# Changing a nanobody against a DUF4198 domain-containing protein

The target, a DUF4198 domain-containing protein from Sphingomonadales: MWRNIAITALIGLSGMQPVSAHAAETYRVQGGLLAQFHIFFDPQKYRDWREGKGGFDEATAVPAKLADVPFLVMVAVGDCKAGANGNCNVTADYTVFDPSGKKVVDNPGRKIWTKAAQREGIVAFSEDPVPAMLQSSDPPGSYRLHVVLHDNNADTTLEMERVLVLEARP

The starting nanobody, numbered sequentially along its chain: EVQLQASGGGLVQPGGSLRLSCAASGIDLEDVLMSWYRQAPGKQREVVATILFLDVTFYQDSVEGRFTISRDMAKNTVYLQMNSLKPEDTAVYFCNALDFGEDADEYWGQGTQVTVSS

Folding the sequences together gives this model.
Amino acid sequence: MWRNIAITALIGLSGMQPVSAHAAETYRVQGGLLAQFHIFFDPQKYRDWREGKGGFDEATAVPAKLADVPFLVMVAVGDCKAGANGNCNVTADYTVFDPSGKKVVDNPGRKIWTKAAQREGIVAFSEDPVPAMLQSSDPPGSYRLHVVLHDNNADTTLEMERVLVLEARP
Amino acid sequence: EVQLQASGGGLVQPGGSLRLSCAASGIDLEDVLMSWYRQAPGKQREVVATILFLDVTFYQDSVEGRFTISRDMAKNTVYLQMNSLKPEDTAVYFCNALDFGEDADEYWGQGTQVTVSS
């Protein structure tokens, strides 16, 4: 039940930032591939995104009452290279780093899009969305969700990262 | 008004099976996140299984491979199929709906007792 949606990305302009500060990325173009990287707790926000009715999910905090609540990691891609059969072959390696910088998740080779290449300007939503959860027993702080996308037909990669902050219990 | 009616608990031998049902009214399952929780004697309530949109499922490690959460949108009902039951699965089981509003409101069903004993 995948539908292609034209998505207008909004890039915010930020003022001067310290060299060590990084903004969360919800889209990127790299190596000929366009990608979007979102998280969803709320099924209505996911539907709005699919239908182009709202902005992207910009949540950066997991409040205590959403600890132990699973969410869905969604990637959408456009402009992937068609192989000889007309199909793309895009996969993702996910990693998660805890607040101390330790890798706590290593989930390679997840399928993103292996069906027909889309027309220019159209994105395809991941065939294999990934559930994830931050537990109330996990250390509070910043979790970095990192993805490496492989356009295997083009032999190129694209990297993105989201940051989720698990809030301490009051 | 939202109501969650859980049923299907009972007494079963180790290795047996039970199917829990949670009929929802006053909400549509497409708008909420549905979970099964359990509370064993002397323990805190814990999430057992969750069904997300796109029918993506999430399971507690101790039940993965033995329990299956599913839903029937036409009946507005969520199920928990419990196979290969063990004494440590003995608990009161609760269904839960999480509605993502301003405060992420929760709705709870009445518990149904599951007892696994010889």

All structures and outcomes here are predictions, with no affinity measurements behind them.

## V32I+F58G

V32I+F58G is predicted to impair binding severely. The binder's Val32 only grazes target Pro43, but its Phe58 lies against Pro70, Pro131 and Met133. Glycine has no side chain to cover that nonpolar patch, a plausible cause, although the candidate yields no reliable pose to inspect.

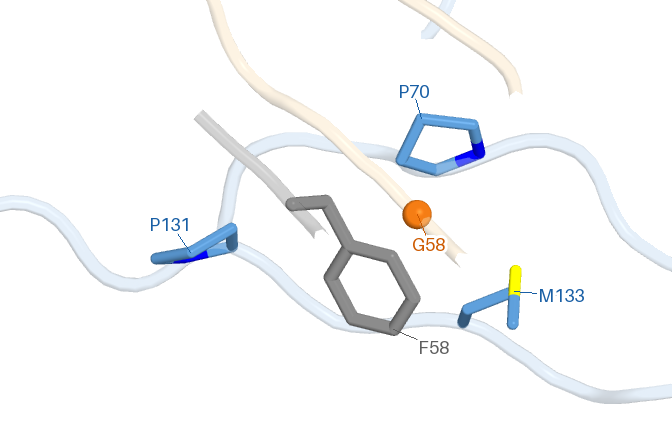
F58G beside target Pro70, Pro131 and Met133, with the old side chain gray, the new one orange and target residues blue. These views use one predicted model apiece and draw its polar contacts as dashes; the discussion ignores those that don't recur across predictions.

## E30I+D31G

The calculation strongly disfavors E30I+D31G, again without a trustworthy pose. Both original CDR1 residues hold target Arg47, Glu30 by a backbone hydrogen bond and Asp31 by a salt bridge. Removing both negative charges probably leaves the arginine poorly matched.

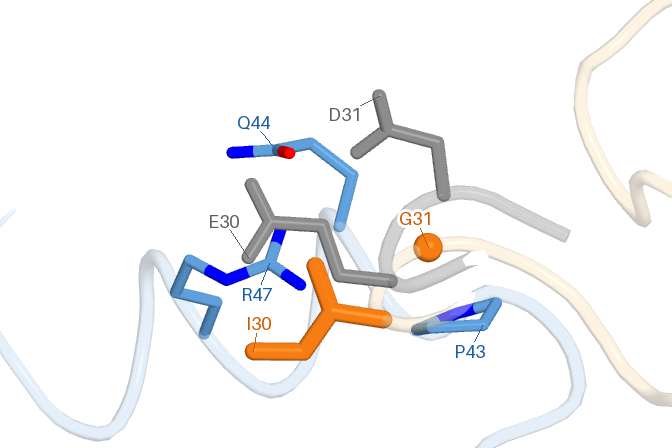
E30I and D31G near target Pro43, Gln44 and Arg47.

## F53M+G101S

With F53M+G101S the modelled interface improves greatly, and this becomes the working design. In CDR2, Met53 meets the same target residues as Phe53: Phe40, Pro43, Tyr46 and Leu72. Position 101 has no lasting contact before or after. Elsewhere, binder Asp31 gains target Gln44, and binder Phe100 gains Leu66. Flexible methionine may seat better, or serine may steady CDR3; the pair cannot be separated.

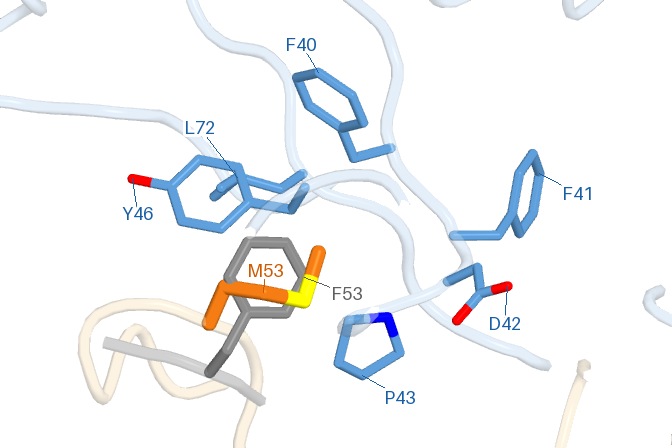
F53M among target residues including Phe40, Pro43, Tyr46 and Leu72.

## L33Y+L54M

L33Y+L54M is expected to hurt. Where Leu33 only brushes target Phe41, Pro43, Val69 and Pro70, Tyr33 presses against them and hydrogen-bonds to the Phe41 and Pro70 backbones. Met54 keeps target Tyr46 and adds Met74 and Pro129. However, binder Asp31, Leu52 and Phe100 lose Gln44, Phe71 and Leu66, respectively. The new contacts seem to come at the expense of the surrounding fit.

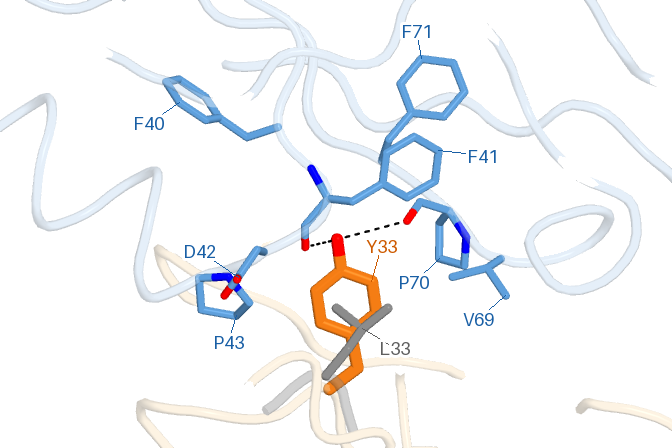
L33Y near target Phe41, Pro43, Val69 and Pro70.

## L98F+F100Y

The modelled interface deteriorates sharply with L98F+F100Y. In CDR3, Phe98 adds target Leu66 to the existing Val69 contact. Tyr100 retains target Phe41, Asp42 and Leu66 but loses Pro43. Binder Leu33 gains Pro70, while Met53 leaves Phe40 and Asp31 leaves Gln44. Enlarging both side chains may crowd this region.

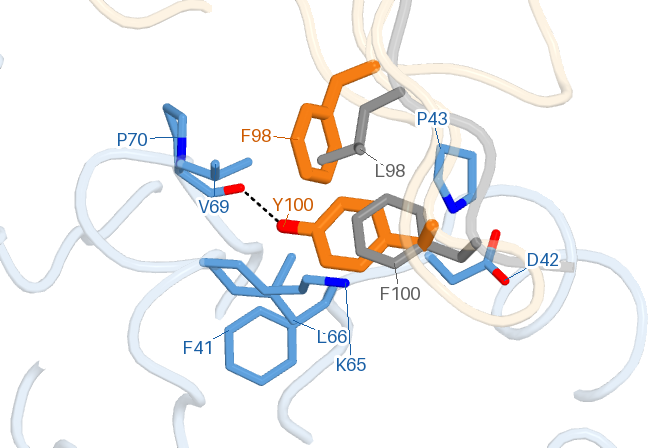
L98F and F100Y with target residues including Phe41, Asp42, Pro43, Leu66 and Val69.

## L33E+D103N

L33E+D103N is heavily disfavored by the calculation. The nanobody adopts a different pose, in which Glu33 hydrogen-bonds to target Tyr46 and forms a salt bridge with Arg50. Asn103 loses the backbone hydrogen bond to target Lys65 and merely skims Ile122. A charge at position 33 may be unwelcome beside the largely nonpolar surface that leucine faced.

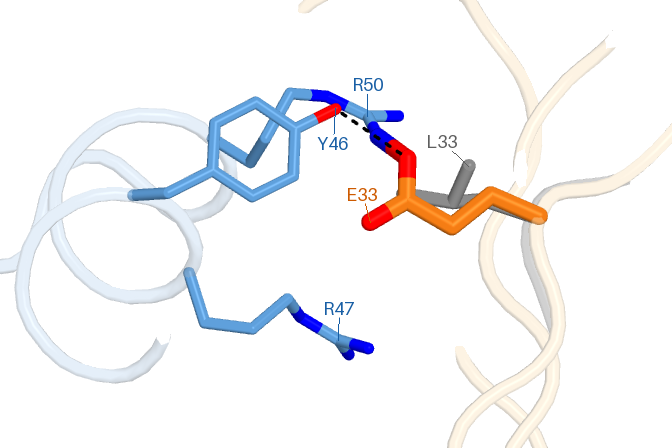
L33E near target Tyr46, Arg47 and Arg50, with the old binder laid onto the new pose.

## T50N+F58I

T50N+F58I leaves predicted binding about the same and is not kept. Asn50 rests on target Pro70 as threonine did. Ile58 still covers Pro70 and Pro131 but gives up Met133, while binder Leu33 gains Pro70 and Phe100 gains Val69. A smaller hydrophobic side chain appears sufficient at 58, at least in this combination.

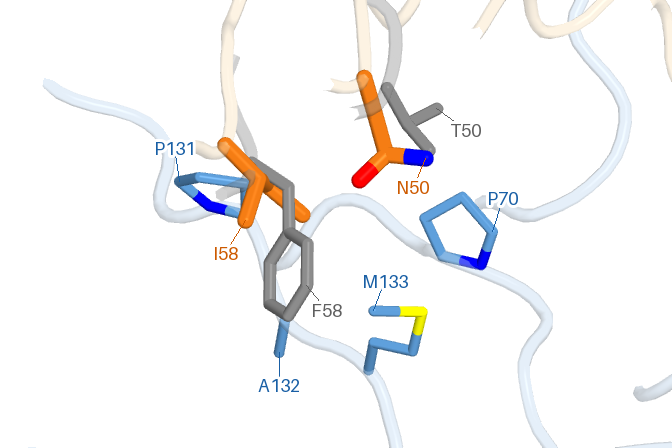
T50N and F58I beside target Pro70, Pro131, Ala132 and Met133.

## F58G+F100L

F58G+F100L is expected to hurt badly. It strips the binder ring covering target Pro70, Pro131 and Met133, and shrinks the one against Phe41, Asp42, Pro43 and Leu66. No dependable pose emerges. Both candidates with Gly58 behave this way, suggesting that the position needs a side chain, though each includes another change.

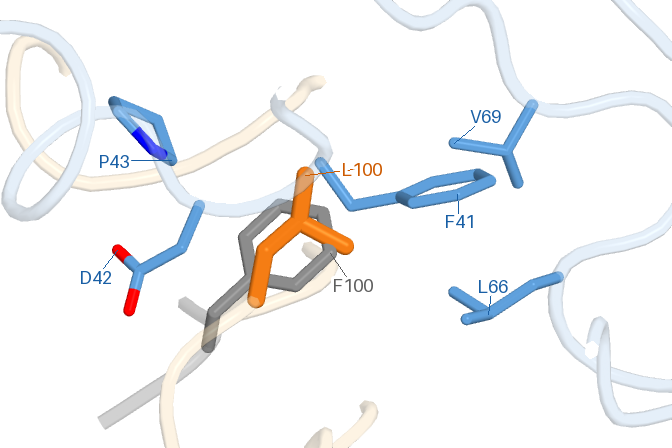
F100L near target Phe41, Asp42, Pro43, Leu66 and Val69.

## V32F+L54F

V32F+L54F is predicted to weaken binding greatly. Rigid rings replace binder Val32, at the edge of target Pro43, and binder Leu54, against Tyr46. Excess bulk is a possible explanation, but the pose is too uncertain to locate any clash.

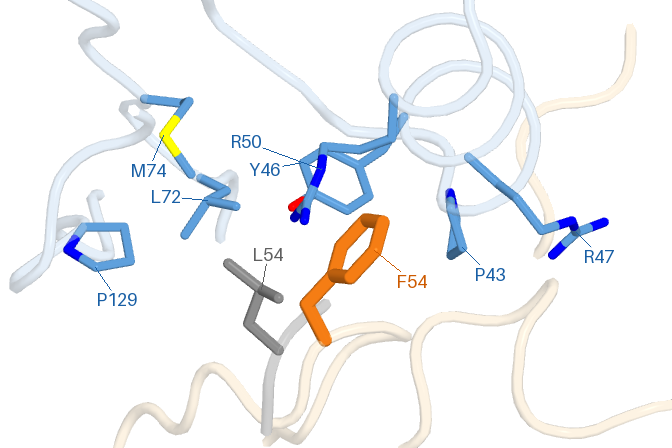
L54F near target Tyr46, Arg50 and their neighbors, with the variant laid onto the earlier design's pose.

## D31Y+T50S

The calculation disfavors D31Y+T50S. Tyr31 lies against target Gln44 and Arg47 but cannot reproduce aspartate's salt bridge. Ser50 keeps target Pro70, and binder Leu33, Val47 and Phe100 gain Pro70, Met133 and Val69, respectively. The extra packing apparently fails to make up for the lost charge pair.

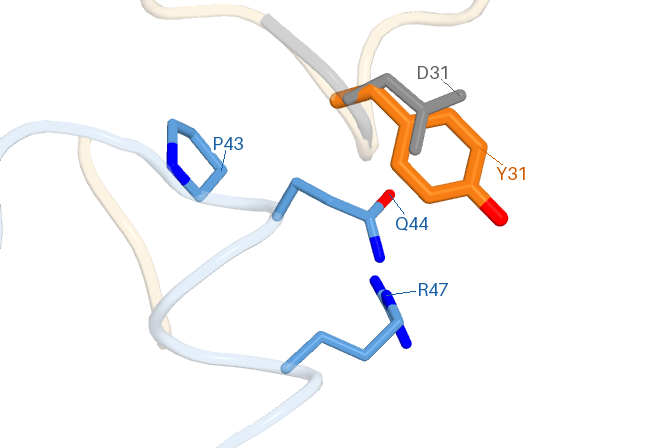
D31Y beside target Pro43, Gln44 and Arg47.

## F58W+F100I

With F58W+F100I the modelled interface deteriorates. Trp58 keeps target Pro70 and Met133 but, despite its size, loses Pro131. Ile100 reaches Phe41 and Asp42 while dropping Pro43 and Leu66. Binder Asp31 gains a backbone hydrogen bond to Gln44, but Met53 loses Phe40. Hydrophobicity alone seems insufficient without a matching shape.

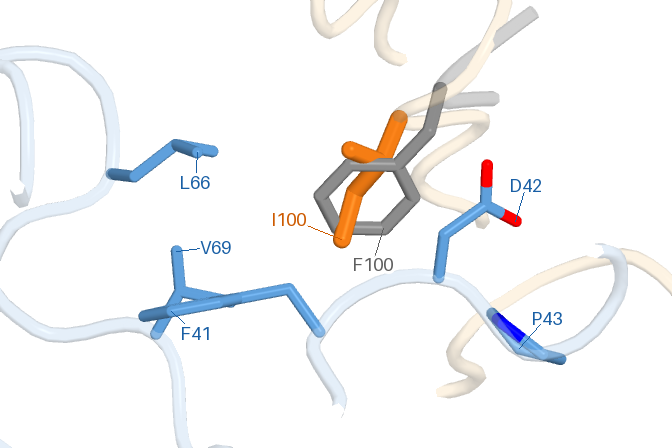
F100I near target Phe41, Asp42, Pro43, Leu66 and Val69.

## D31E+F100L

D31E+F100L is predicted to impair binding substantially. The longer Glu31 preserves the salt bridge to target Arg47 but loses Gln44. Leu100, like isoleucine, misses target Pro43 and Leu66. Binder Met53 again leaves Phe40, as in every interpretable pose with Phe100 replaced, which suggests that Phe100 helps support the neighboring packing.

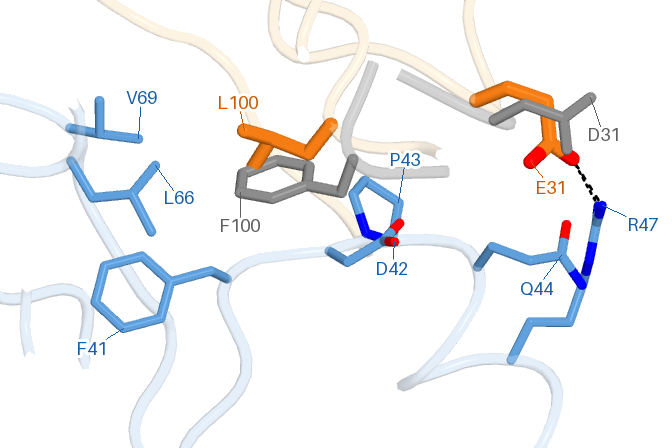
D31E and F100L with target residues including Pro43, Gln44, Arg47 and Leu66.

## T57I+D103H

T57I+D103H is expected to hurt. Binder position 57 stays marginal to target Pro131, and His103 keeps the backbone hydrogen bond to Lys65. Binder Val47 gains Met133, while Asp31 loses Gln44. These small shifts explain little, though removing a negative charge near lysine may contribute.

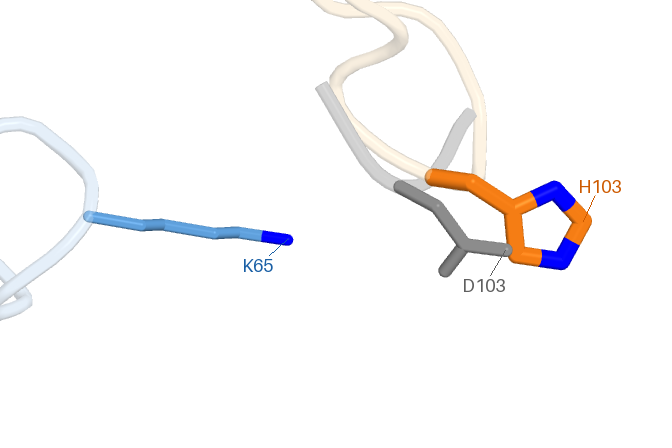
D103H beside target Lys65.

## L54E+S101T

L54E+S101T is favored by the calculation and becomes the working design. Glu54 preserves leucine's packing against target Tyr46, adds a hydrogen bond to it and forms a salt bridge with Arg50. Glutamate suits such a site, offering a short hydrocarbon stem and a charged tip. Thr101 hydrogen-bonds to target Gln44, where serine had no stable partner. Either change, or both, could account for the gain.

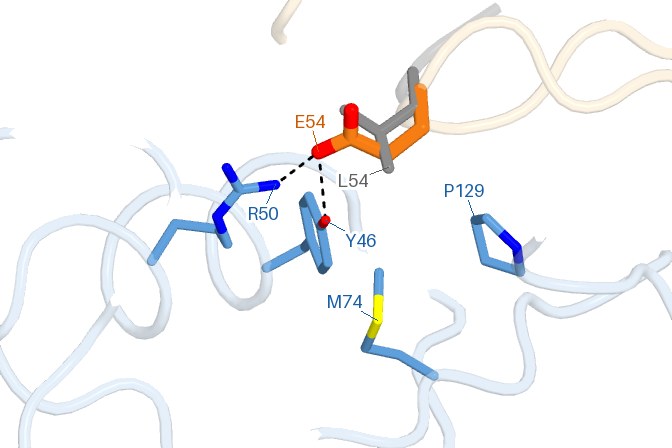
L54E among target Tyr46, Arg50, Met74 and Pro129.

## T57V+A104G

The calculation is essentially indifferent to T57V+A104G, which is not carried forward. Binder Val57 remains on the fringe of target Pro131, and Gly104 loses alanine's faint contact with Lys65. The hydrogen bonds from binder Thr101 to Gln44 and from the Asp103 backbone to Lys65 also disappear, so neither seems essential.

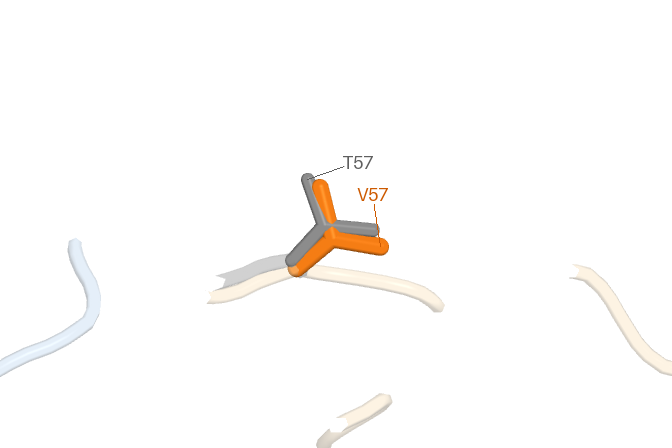
T57V, with no target residue close enough to be drawn.

## E30D+D103Y

E30D+D103Y brings a large deterioration in the modelled interface. The shorter Asp30 retains the backbone hydrogen bond to target Arg47 but no longer packs against it. Tyr103 likewise keeps its backbone bond to target Lys65 but loses the salt bridge that Asp103 makes in the working design. Side-chain reach and charge appear to matter even when backbone bonds survive.

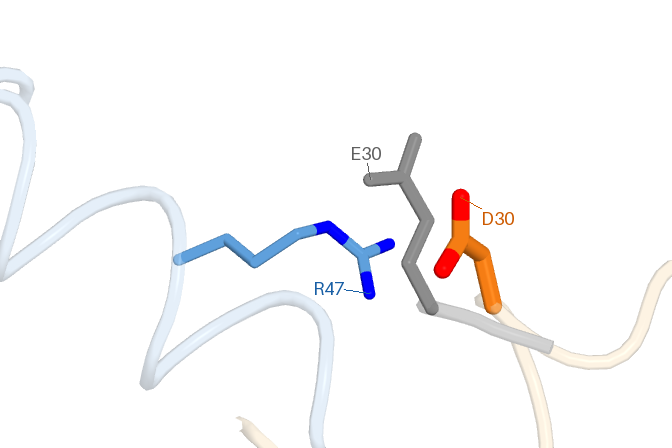
E30D beside target Arg47.

## The resulting design

The best design overall carries F53M+L54E+G101T, with position 101 passing through serine. It is predicted to bind far better than the start, with a confidently modelled interface.

Its sequence: EVQLQASGGGLVQPGGSLRLSCAASGIDLEDVLMSWYRQAPGKQREVVATILMEDVTFYQDSVEGRFTISRDMAKNTVYLQMNSLKPEDTAVYFCNALDFTEDADEYWGQGTQVTVSS

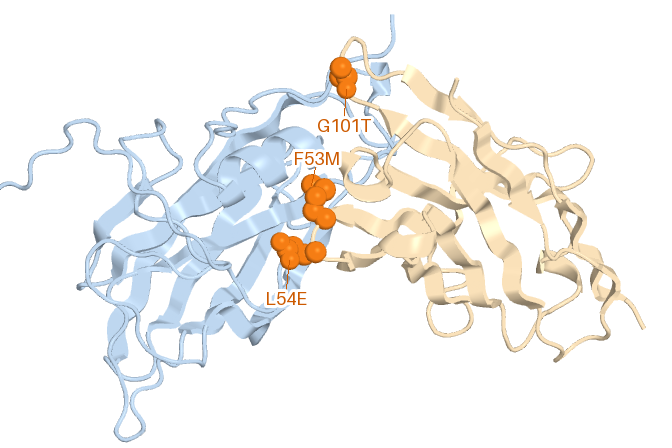
The whole final complex, with the target pale blue, the binder pale orange and side chains that differ from the start as orange spheres.

## What the target wants

The predictions favor a closely fitted hydrophobic center bordered by acidic side chains. Because changes came in pairs, each positional preference is an inference.

In the center, the favored binder has Met53 against target Phe40, Pro43, Tyr46 and Leu72, and Phe100 against Phe41, Asp42, Pro43 and Leu66. Binder Leu52, Val56 and Phe58 cover the patch around target Pro70 and Pro131, with isoleucine apparently tolerated at 58. Binder Leu33 on Pro43 and Leu98 on Val69 complete the packing.

At the border, the predictions favor binder Glu30 and Asp31 facing target Arg47, Glu54 facing Tyr46 and Arg50, and Asp103 facing Lys65. A small polar residue at 101 can reach target Gln44, while binder positions 50, 57 and 104 seem to allow modest changes.

The calculation disfavors candidates that replace Phe100, put glycine or tryptophan at 58, remove the border's negative charges, introduce a charge at 33, or add rings at 32, 33, 54 or 98. Extra contacts are a poor guide when they disturb the fit already in place.